Tuning a helical minibinder against a bacterial cyclic nucleotide-binding domain

The site on this bacterial cyclic nucleotide-binding domain-containing protein posed a problem of mixed chemistry. A long helix offered a stripe of hydrophobic side chains, but polar and charged groups interrupted and bordered it, with strands and loops lying alongside. A binder had to cover the greasy surface without cutting those groups off from water and leaving them unpaired. Every structure and binding effect described here was predicted by computation, not measured.

Target sequence: MNEGALGRLYEDGETVVNQGEVGNCMHVVQSGQVAVLIAGPGGETQVGTLGTGDVFGEMALFTGEPRTATIRAQGRARILTVDKRQFLRRAHEDPSLAFSILHKMAHRIKELNLEVVRLKGAGAGL

Starting binder, 78 residues: SEEREKEIKELAKELKKNAKETKKLAAEYGGESEEEFDEFDKIDFEELLKKGKFDELIIELFKQSSSLRKFIYKLLNQ

The starting design, which served as the first reference, laid its first and fourth helices along the target helix. Binder L11, F54 and I58 gathered around target L102 near one end, binder N18 and T22 made hydrogen bonds in the middle, and binder L25, F71, I72 and L75 surrounded target V116 near the other end. Each variant was made from the reference, meaning the best design so far, and compared with it. All mutations were in the binder.

Variant 1. Y29W+F54M came out ahead in the prediction. On the first helix, tryptophan lay against target K120 as tyrosine had, and neighbouring binder E28 gained a salt bridge to that lysine. On the fourth helix, methionine kept only target A98 and F99 from the wider patch that phenylalanine had covered. The new charge pair may have helped, but the effects of the two mutations could not be separated. Both were carried forward.

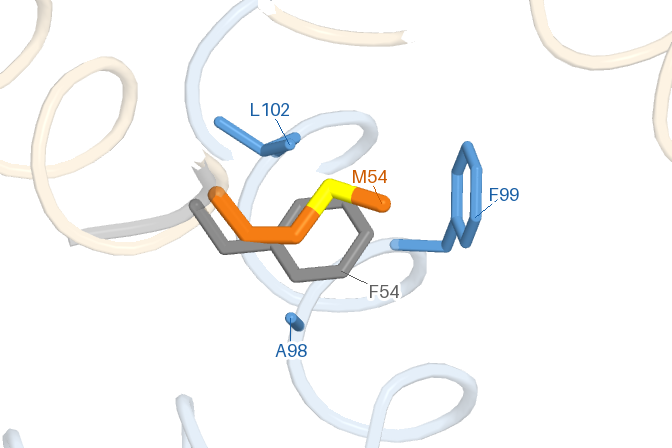
F54M beside target A98, F99 and L102, with the old side chain in gray, the new one in orange and target residues in blue. In every panel, a dashed line is a polar contact in that particular model; the text follows the consensus of the predictions, so the two can differ.

Variant 2. With L25Q, predicted affinity was far lower. The leucine, on the first helix, had rested on target N113, V116 and V117, and the variant could not be placed reliably on the target. A polar amide was probably a poor partner for two valines, whose side chains offer no hydrogen bonds.

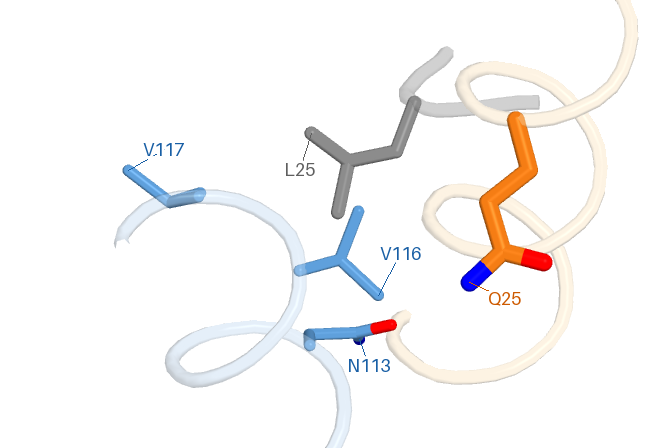
L25Q, overlaid on the earlier pose, with target N113, V116 and V117.

Variant 3. W29D+I58W fell far behind in the prediction. Aspartate only grazed target K120 despite its opposite charge. Tryptophan at 58, on the fourth helix, kept target I101 and L102 and added F87, A98 and M105, while binder M54 and I59 each lost a contact. The large ring may have crowded its neighbours, or losing the cover over the lysine may have mattered more.

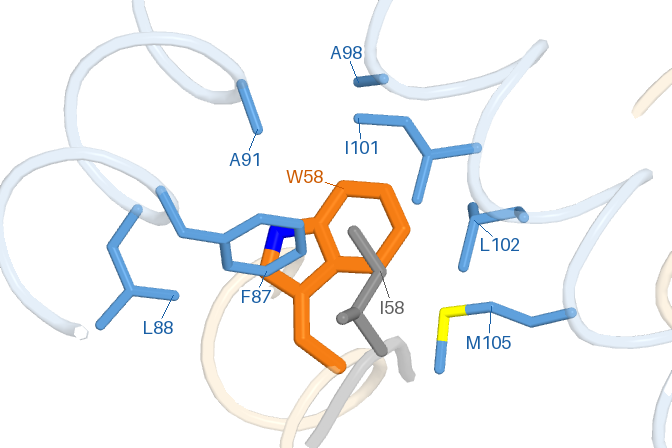
I58W among target F87, A98, I101, L102 and M105.

Variant 4. For E28N+L76A, predicted affinity was much lower. Neutral asparagine gave up the salt bridge to target K120. Near the end of the fourth helix, L76 had spanned target I38, T45 and L119, whereas alanine reached only L119. Either the missing charge pair or the lost packing on the target's strands could have been responsible.

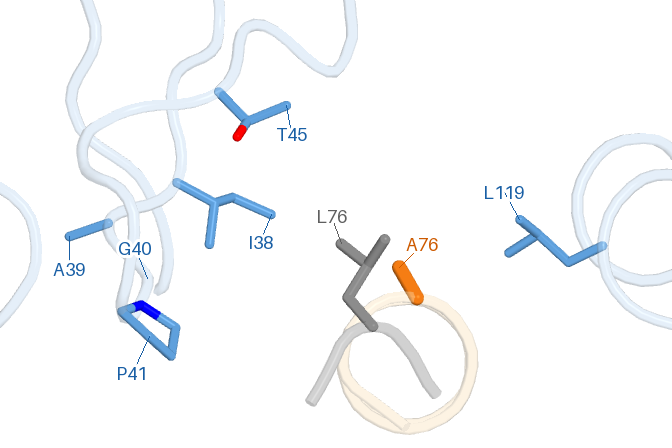
L76A with target I38, T45 and L119.

Variant 5. I8V+I58E came out far behind in the prediction. Binder I8, on the first helix, had touched target F99, and I58 had sat against target I101 and L102. No dependable pose emerged, so the new contacts were unknown. Burying a carboxylate among hydrocarbons is costly, which made I58E the likelier cause, though it was not tested alone.

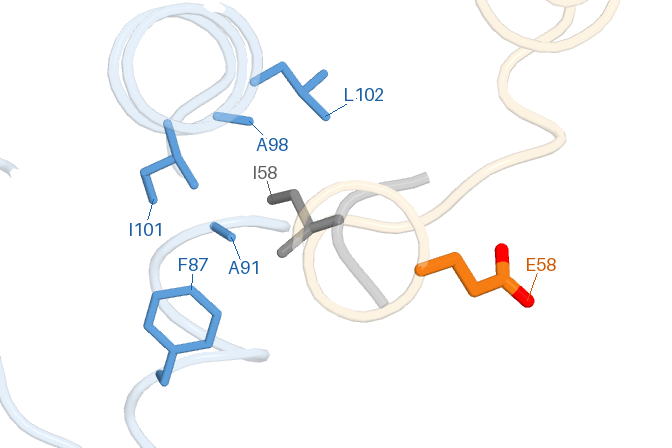
I58E, overlaid on the earlier pose, with target F87, I101 and L102.

Variant 6. S65A+F71L, both on the fourth helix, gave higher predicted affinity. Serine had brushed target M105, R108, I109 and L112, and alanine stayed lightly in touch with the three hydrophobic ones. Leucine took over phenylalanine's contact with target V116. Removing a hydroxyl from greasy surroundings may have helped, although the contacts did not clearly explain the gain. This variant became the reference.

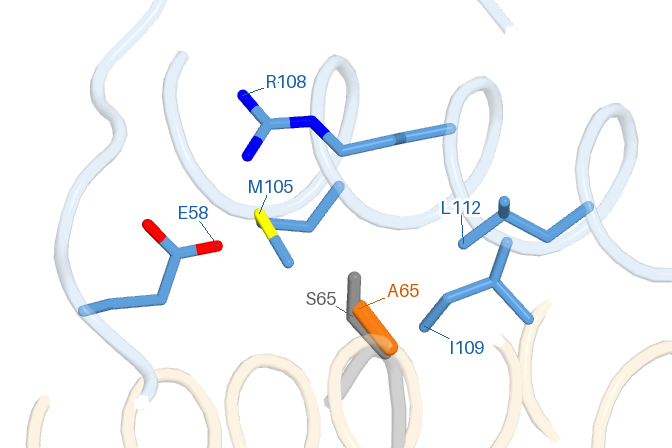
S65A near target M105, R108, I109 and L112.

Variant 7. E7D+S66T left predicted affinity about the same. On the first helix, the shorter aspartate still met target F99 but lost the hydrogen bond to target H103. On the fourth, threonine exchanged serine's contact with target M59 for a faint approach to target E65 and T68. These contacts seemed to matter little, unless the effects cancelled, and neither mutation was kept.

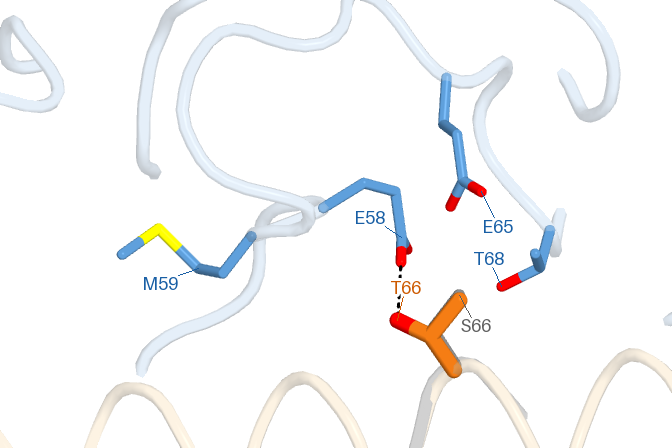
S66T near target E58, M59, E65 and T68.

Variant 8. The prediction put L11V+L61R far behind. Valine, on the first helix, held target F99 and L102 but no longer reached H103. Arginine, on the fourth, kept target M105 and I109 but lost L102. Binder N18 also lost its hydrogen bond to the backbone of target A106. Thinner packing and a charge on the hydrophobic stripe were both plausible causes.

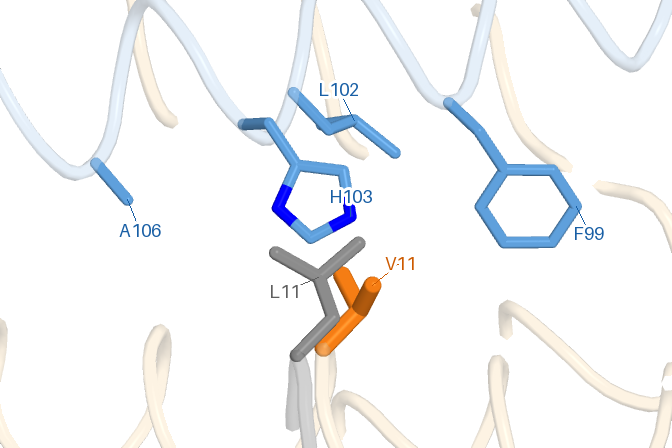
L11V facing target F99, L102, H103 and A106.

Variant 9. Predicted affinity was far lower with F62N+Q78I. Binder F62 had reached from the fourth helix into a hydrophobic cluster of target M26, V55, F87 and M105, while asparagine touched only target M59. At the binder's tail, isoleucine lost glutamine's slight contact with target K120. Withdrawing the aromatic ring from the cluster was probably the greater loss.

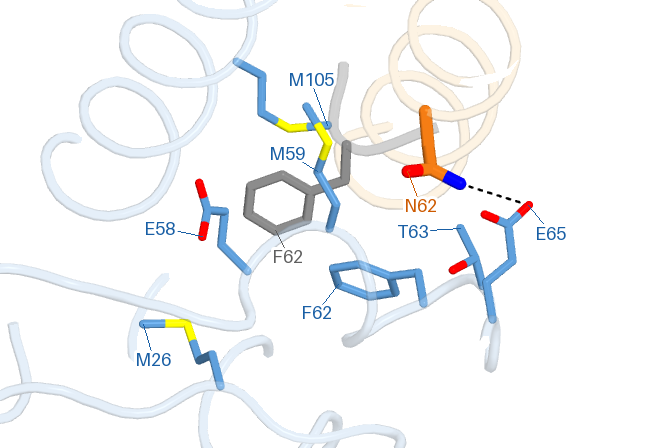
Binder mutation F62N with target M26, M59 and M105.

Variant 10. L57K+L75F, both on the fourth helix, landed far behind in the prediction. Lysine lost leucine's hold on target L102, while phenylalanine added target V116 to the existing contact with target K120. The binder shifted, and its I58 left target I101 and L102. Either the new charge or the added bulk might have unseated the helix.

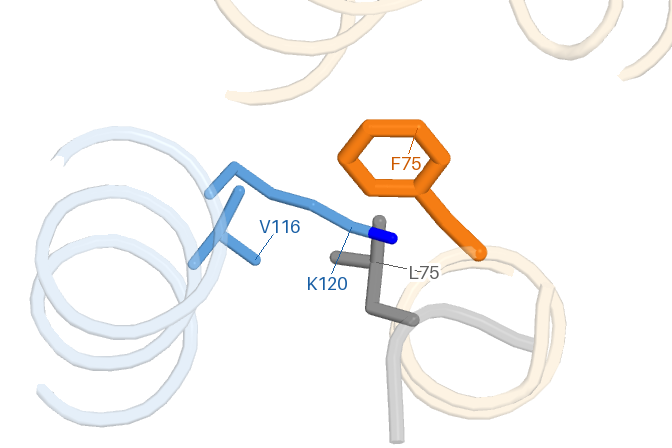
L75F beside target V116 and K120, with the old binder overlaid on the new pose.

Variant 11. L68K+L76V had much lower predicted affinity. Lysine, on the fourth helix, kept target L112, added V116 and formed a hydrogen bond with N113. Valine retained target L119 but lost I38 and T45. The new hydrogen bond apparently could not repay the cost of partly burying a charge, of shortening residue 76, or of both.

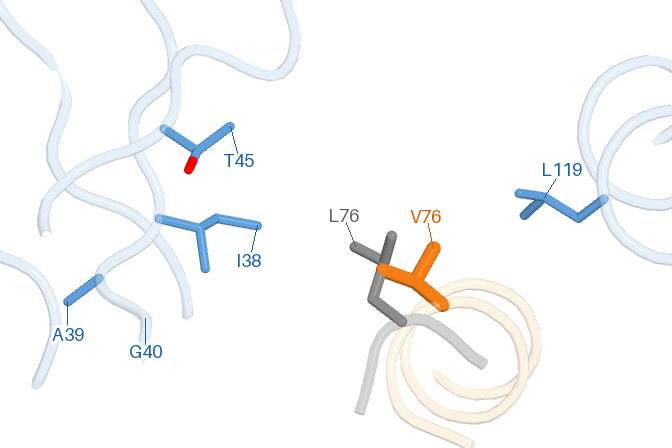
L76V near target I38, T45 and L119.

Variant 12. With N18S+A65P, the design came out far behind in the prediction. Binder N18 had hydrogen-bonded to the backbone of target A106 and lain against target I109 and K110, while binder A65 sat in the middle of the fourth helix. The variant's placement was too uncertain to read contacts from. Serine may have been too short to make that bond, and proline tends to break helices.

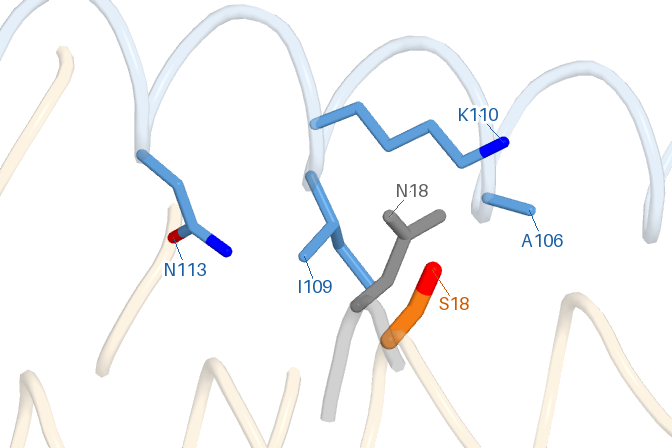
N18S with target A106, I109, K110 and N113.

Variant 13. M54F, a return to the starting residue, gave higher predicted affinity. The ring kept target A98 and F99 and added P95. Elsewhere, binder D55 met target L88, and binder S66 gained a hydrogen bond to target E58. A broad, rigid ring seemed to suit this patch better than flexible methionine, hinting that variant 1 had advanced despite F54M. The reversal joined the reference.

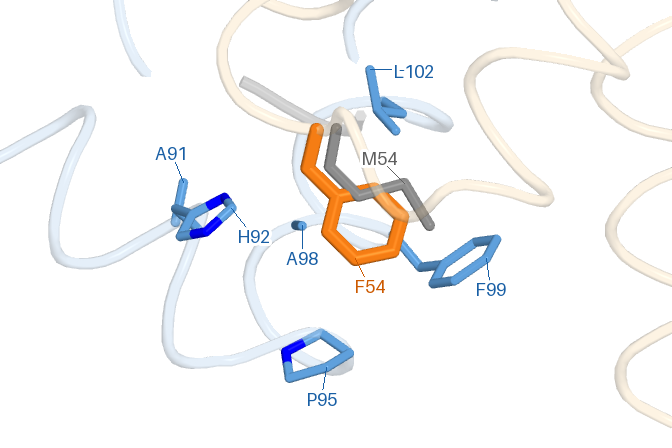
M54F beside target P95, A98 and F99.

Variant 14. L71A alone dropped far behind in the prediction. Leucine had leaned on target V116, and alanine found no stable contact. Since phenylalanine and leucine had both reached that valine, this position on the fourth helix appeared to need a hydrophobic side chain long enough to span the gap.

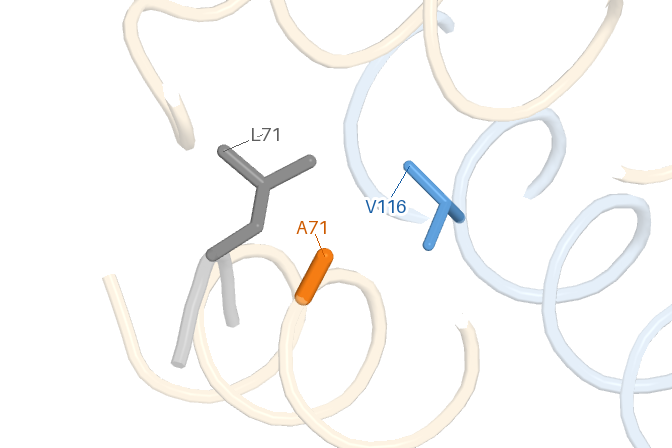
L71A opposite target V116.

Variant 15. For G52N+R69Y, predicted affinity was far lower. Asparagine, in the loop before the fourth helix, lost glycine's glancing contact with target H92. On that helix, binder R69 had made a salt bridge to target E58 and a hydrogen bond to target T68. Tyrosine made neither, lying instead along target M105, R108, I109 and L112 as the binder moved. The lost polar links were a likely cause, though the loop may also have needed glycine's flexibility.

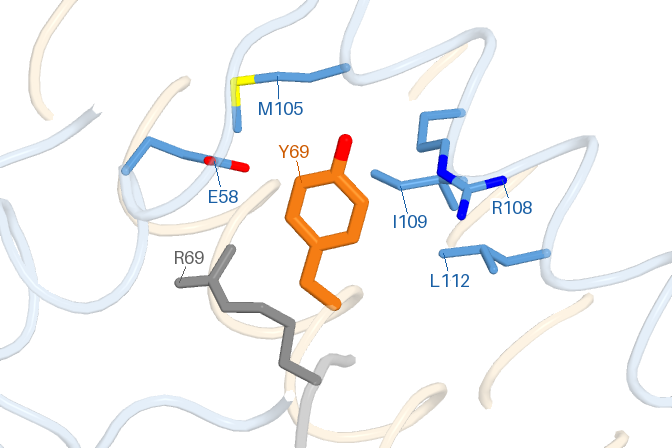
R69Y with target E58, M105, R108, I109 and L112, the old binder overlaid on the new pose.

Variant 16. I58V+Q64R, both on the fourth helix, came out behind in the prediction. Valine kept target F87 and L102 but lost L88 and I101, and arginine only skimmed target I109, where glutamine had packed. Binder S66 and R69 also lost their polar links to target E58. Valine may have underfilled the hydrophobic pocket, but its share of the loss was unresolved.

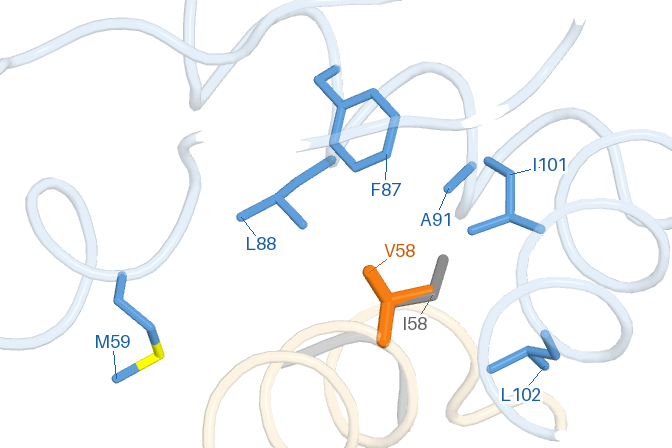
I58V among target F87, L88, I101 and L102.

Variant 17. R69Y by itself gave much lower predicted affinity. Tyrosine touched target E58 and hydrogen-bonded to the backbone of target M105, but the salt bridge and the bond to target T68 were gone, and the pose moved again. This mutation was therefore enough for a large loss without G52N. Arginine's reach and charge seemed to suit the spot despite the like charge of target R108 nearby.

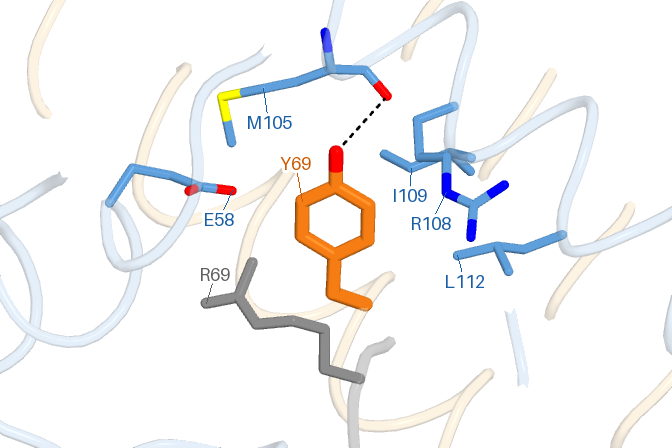
R69Y near target E58, M105 and R108, with the old binder overlaid on the new pose.

Variant 18. On its own, L76V finished far behind in the prediction. This time valine touched the same target residues as leucine, I38, T45 and L119, so its direct contacts did not explain the result. Farther away, binder D55 lost target L88 and binder S66 lost its hydrogen bond to target E58. The shorter side chain, which branches close to the backbone, may have altered how the helix sat.

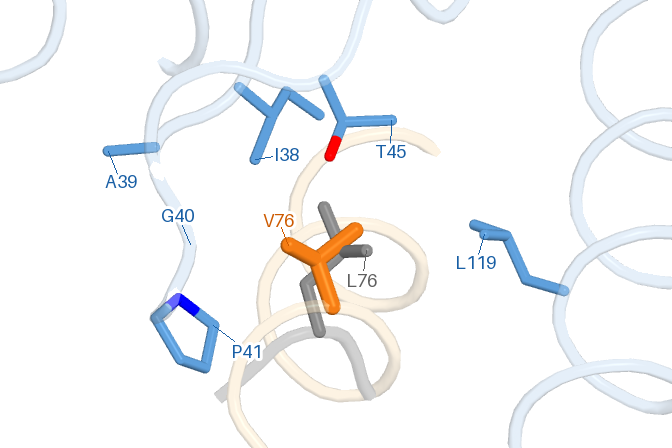
L76V alongside target I38, P41, T45 and L119.

Variant 19. Predicted affinity was lower with N18Q+F37E. Glutamine gained a side-chain hydrogen bond to target N113 but gave up the bond to the backbone of target A106 and the contact with target I109. Position 37, on the second helix, had no lasting target contact before or after. The longer amide may have fitted less well, or glutamate may have disturbed the binder's own packing.

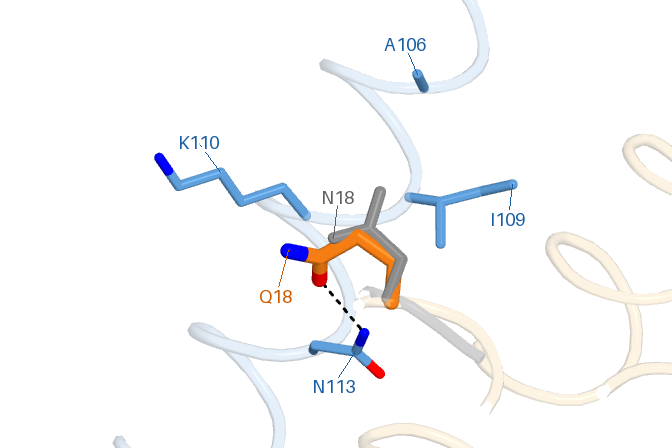
N18Q with target A106, I109, K110 and N113.

The best design overall was variant 13, which differed from the start by Y29W+S65A+F71L. Its predicted affinity was far higher than that of the starting design, and its interface was modelled with confidence.

Final binder: SEEREKEIKELAKELKKNAKETKKLAAEWGGESEEEFDEFDKIDFEELLKKGKFDELIIELFKQASSLRKLIYKLLNQ

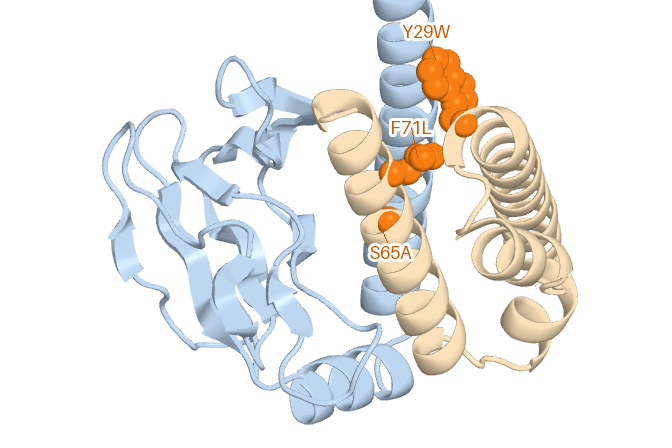
The whole final complex, with the target in pale blue, the binder in pale orange and side chains that differ from the start as orange spheres.

For this target, the predictions favored continuous hydrophobic cover along the long helix. Binder L11, F54, L57, I58 and L61 covered the stretch around target F99, L102 and M105, and aromatic binder F62 reached toward target M26 and V55. Farther along, binder L25, L68 and L71 covered target L112 and V116, and binder L76 joined target L119 to the strands. Single mutations gave the firmest evidence, favoring phenylalanine over methionine at 54 and leucine over glutamine at 25, alanine at 71 and valine at 76. Tryptophan at 29 and alanine at 65 were favored only as members of pairs.

The predictions also favored a few well-placed polar side chains: most clearly arginine at 69 facing target E58 and T68, and more tentatively asparagine at 18 for the backbone of target A106 and glutamate at 28 for target K120. They disfavored variants that put charges or polar groups on the hydrophobic stripe, shortened its leucines, resized residue 58 or placed proline within the fourth helix, though many of those changes came paired with others. Extra contacts were no guarantee of higher predicted affinity when the existing packing and polar links gave way.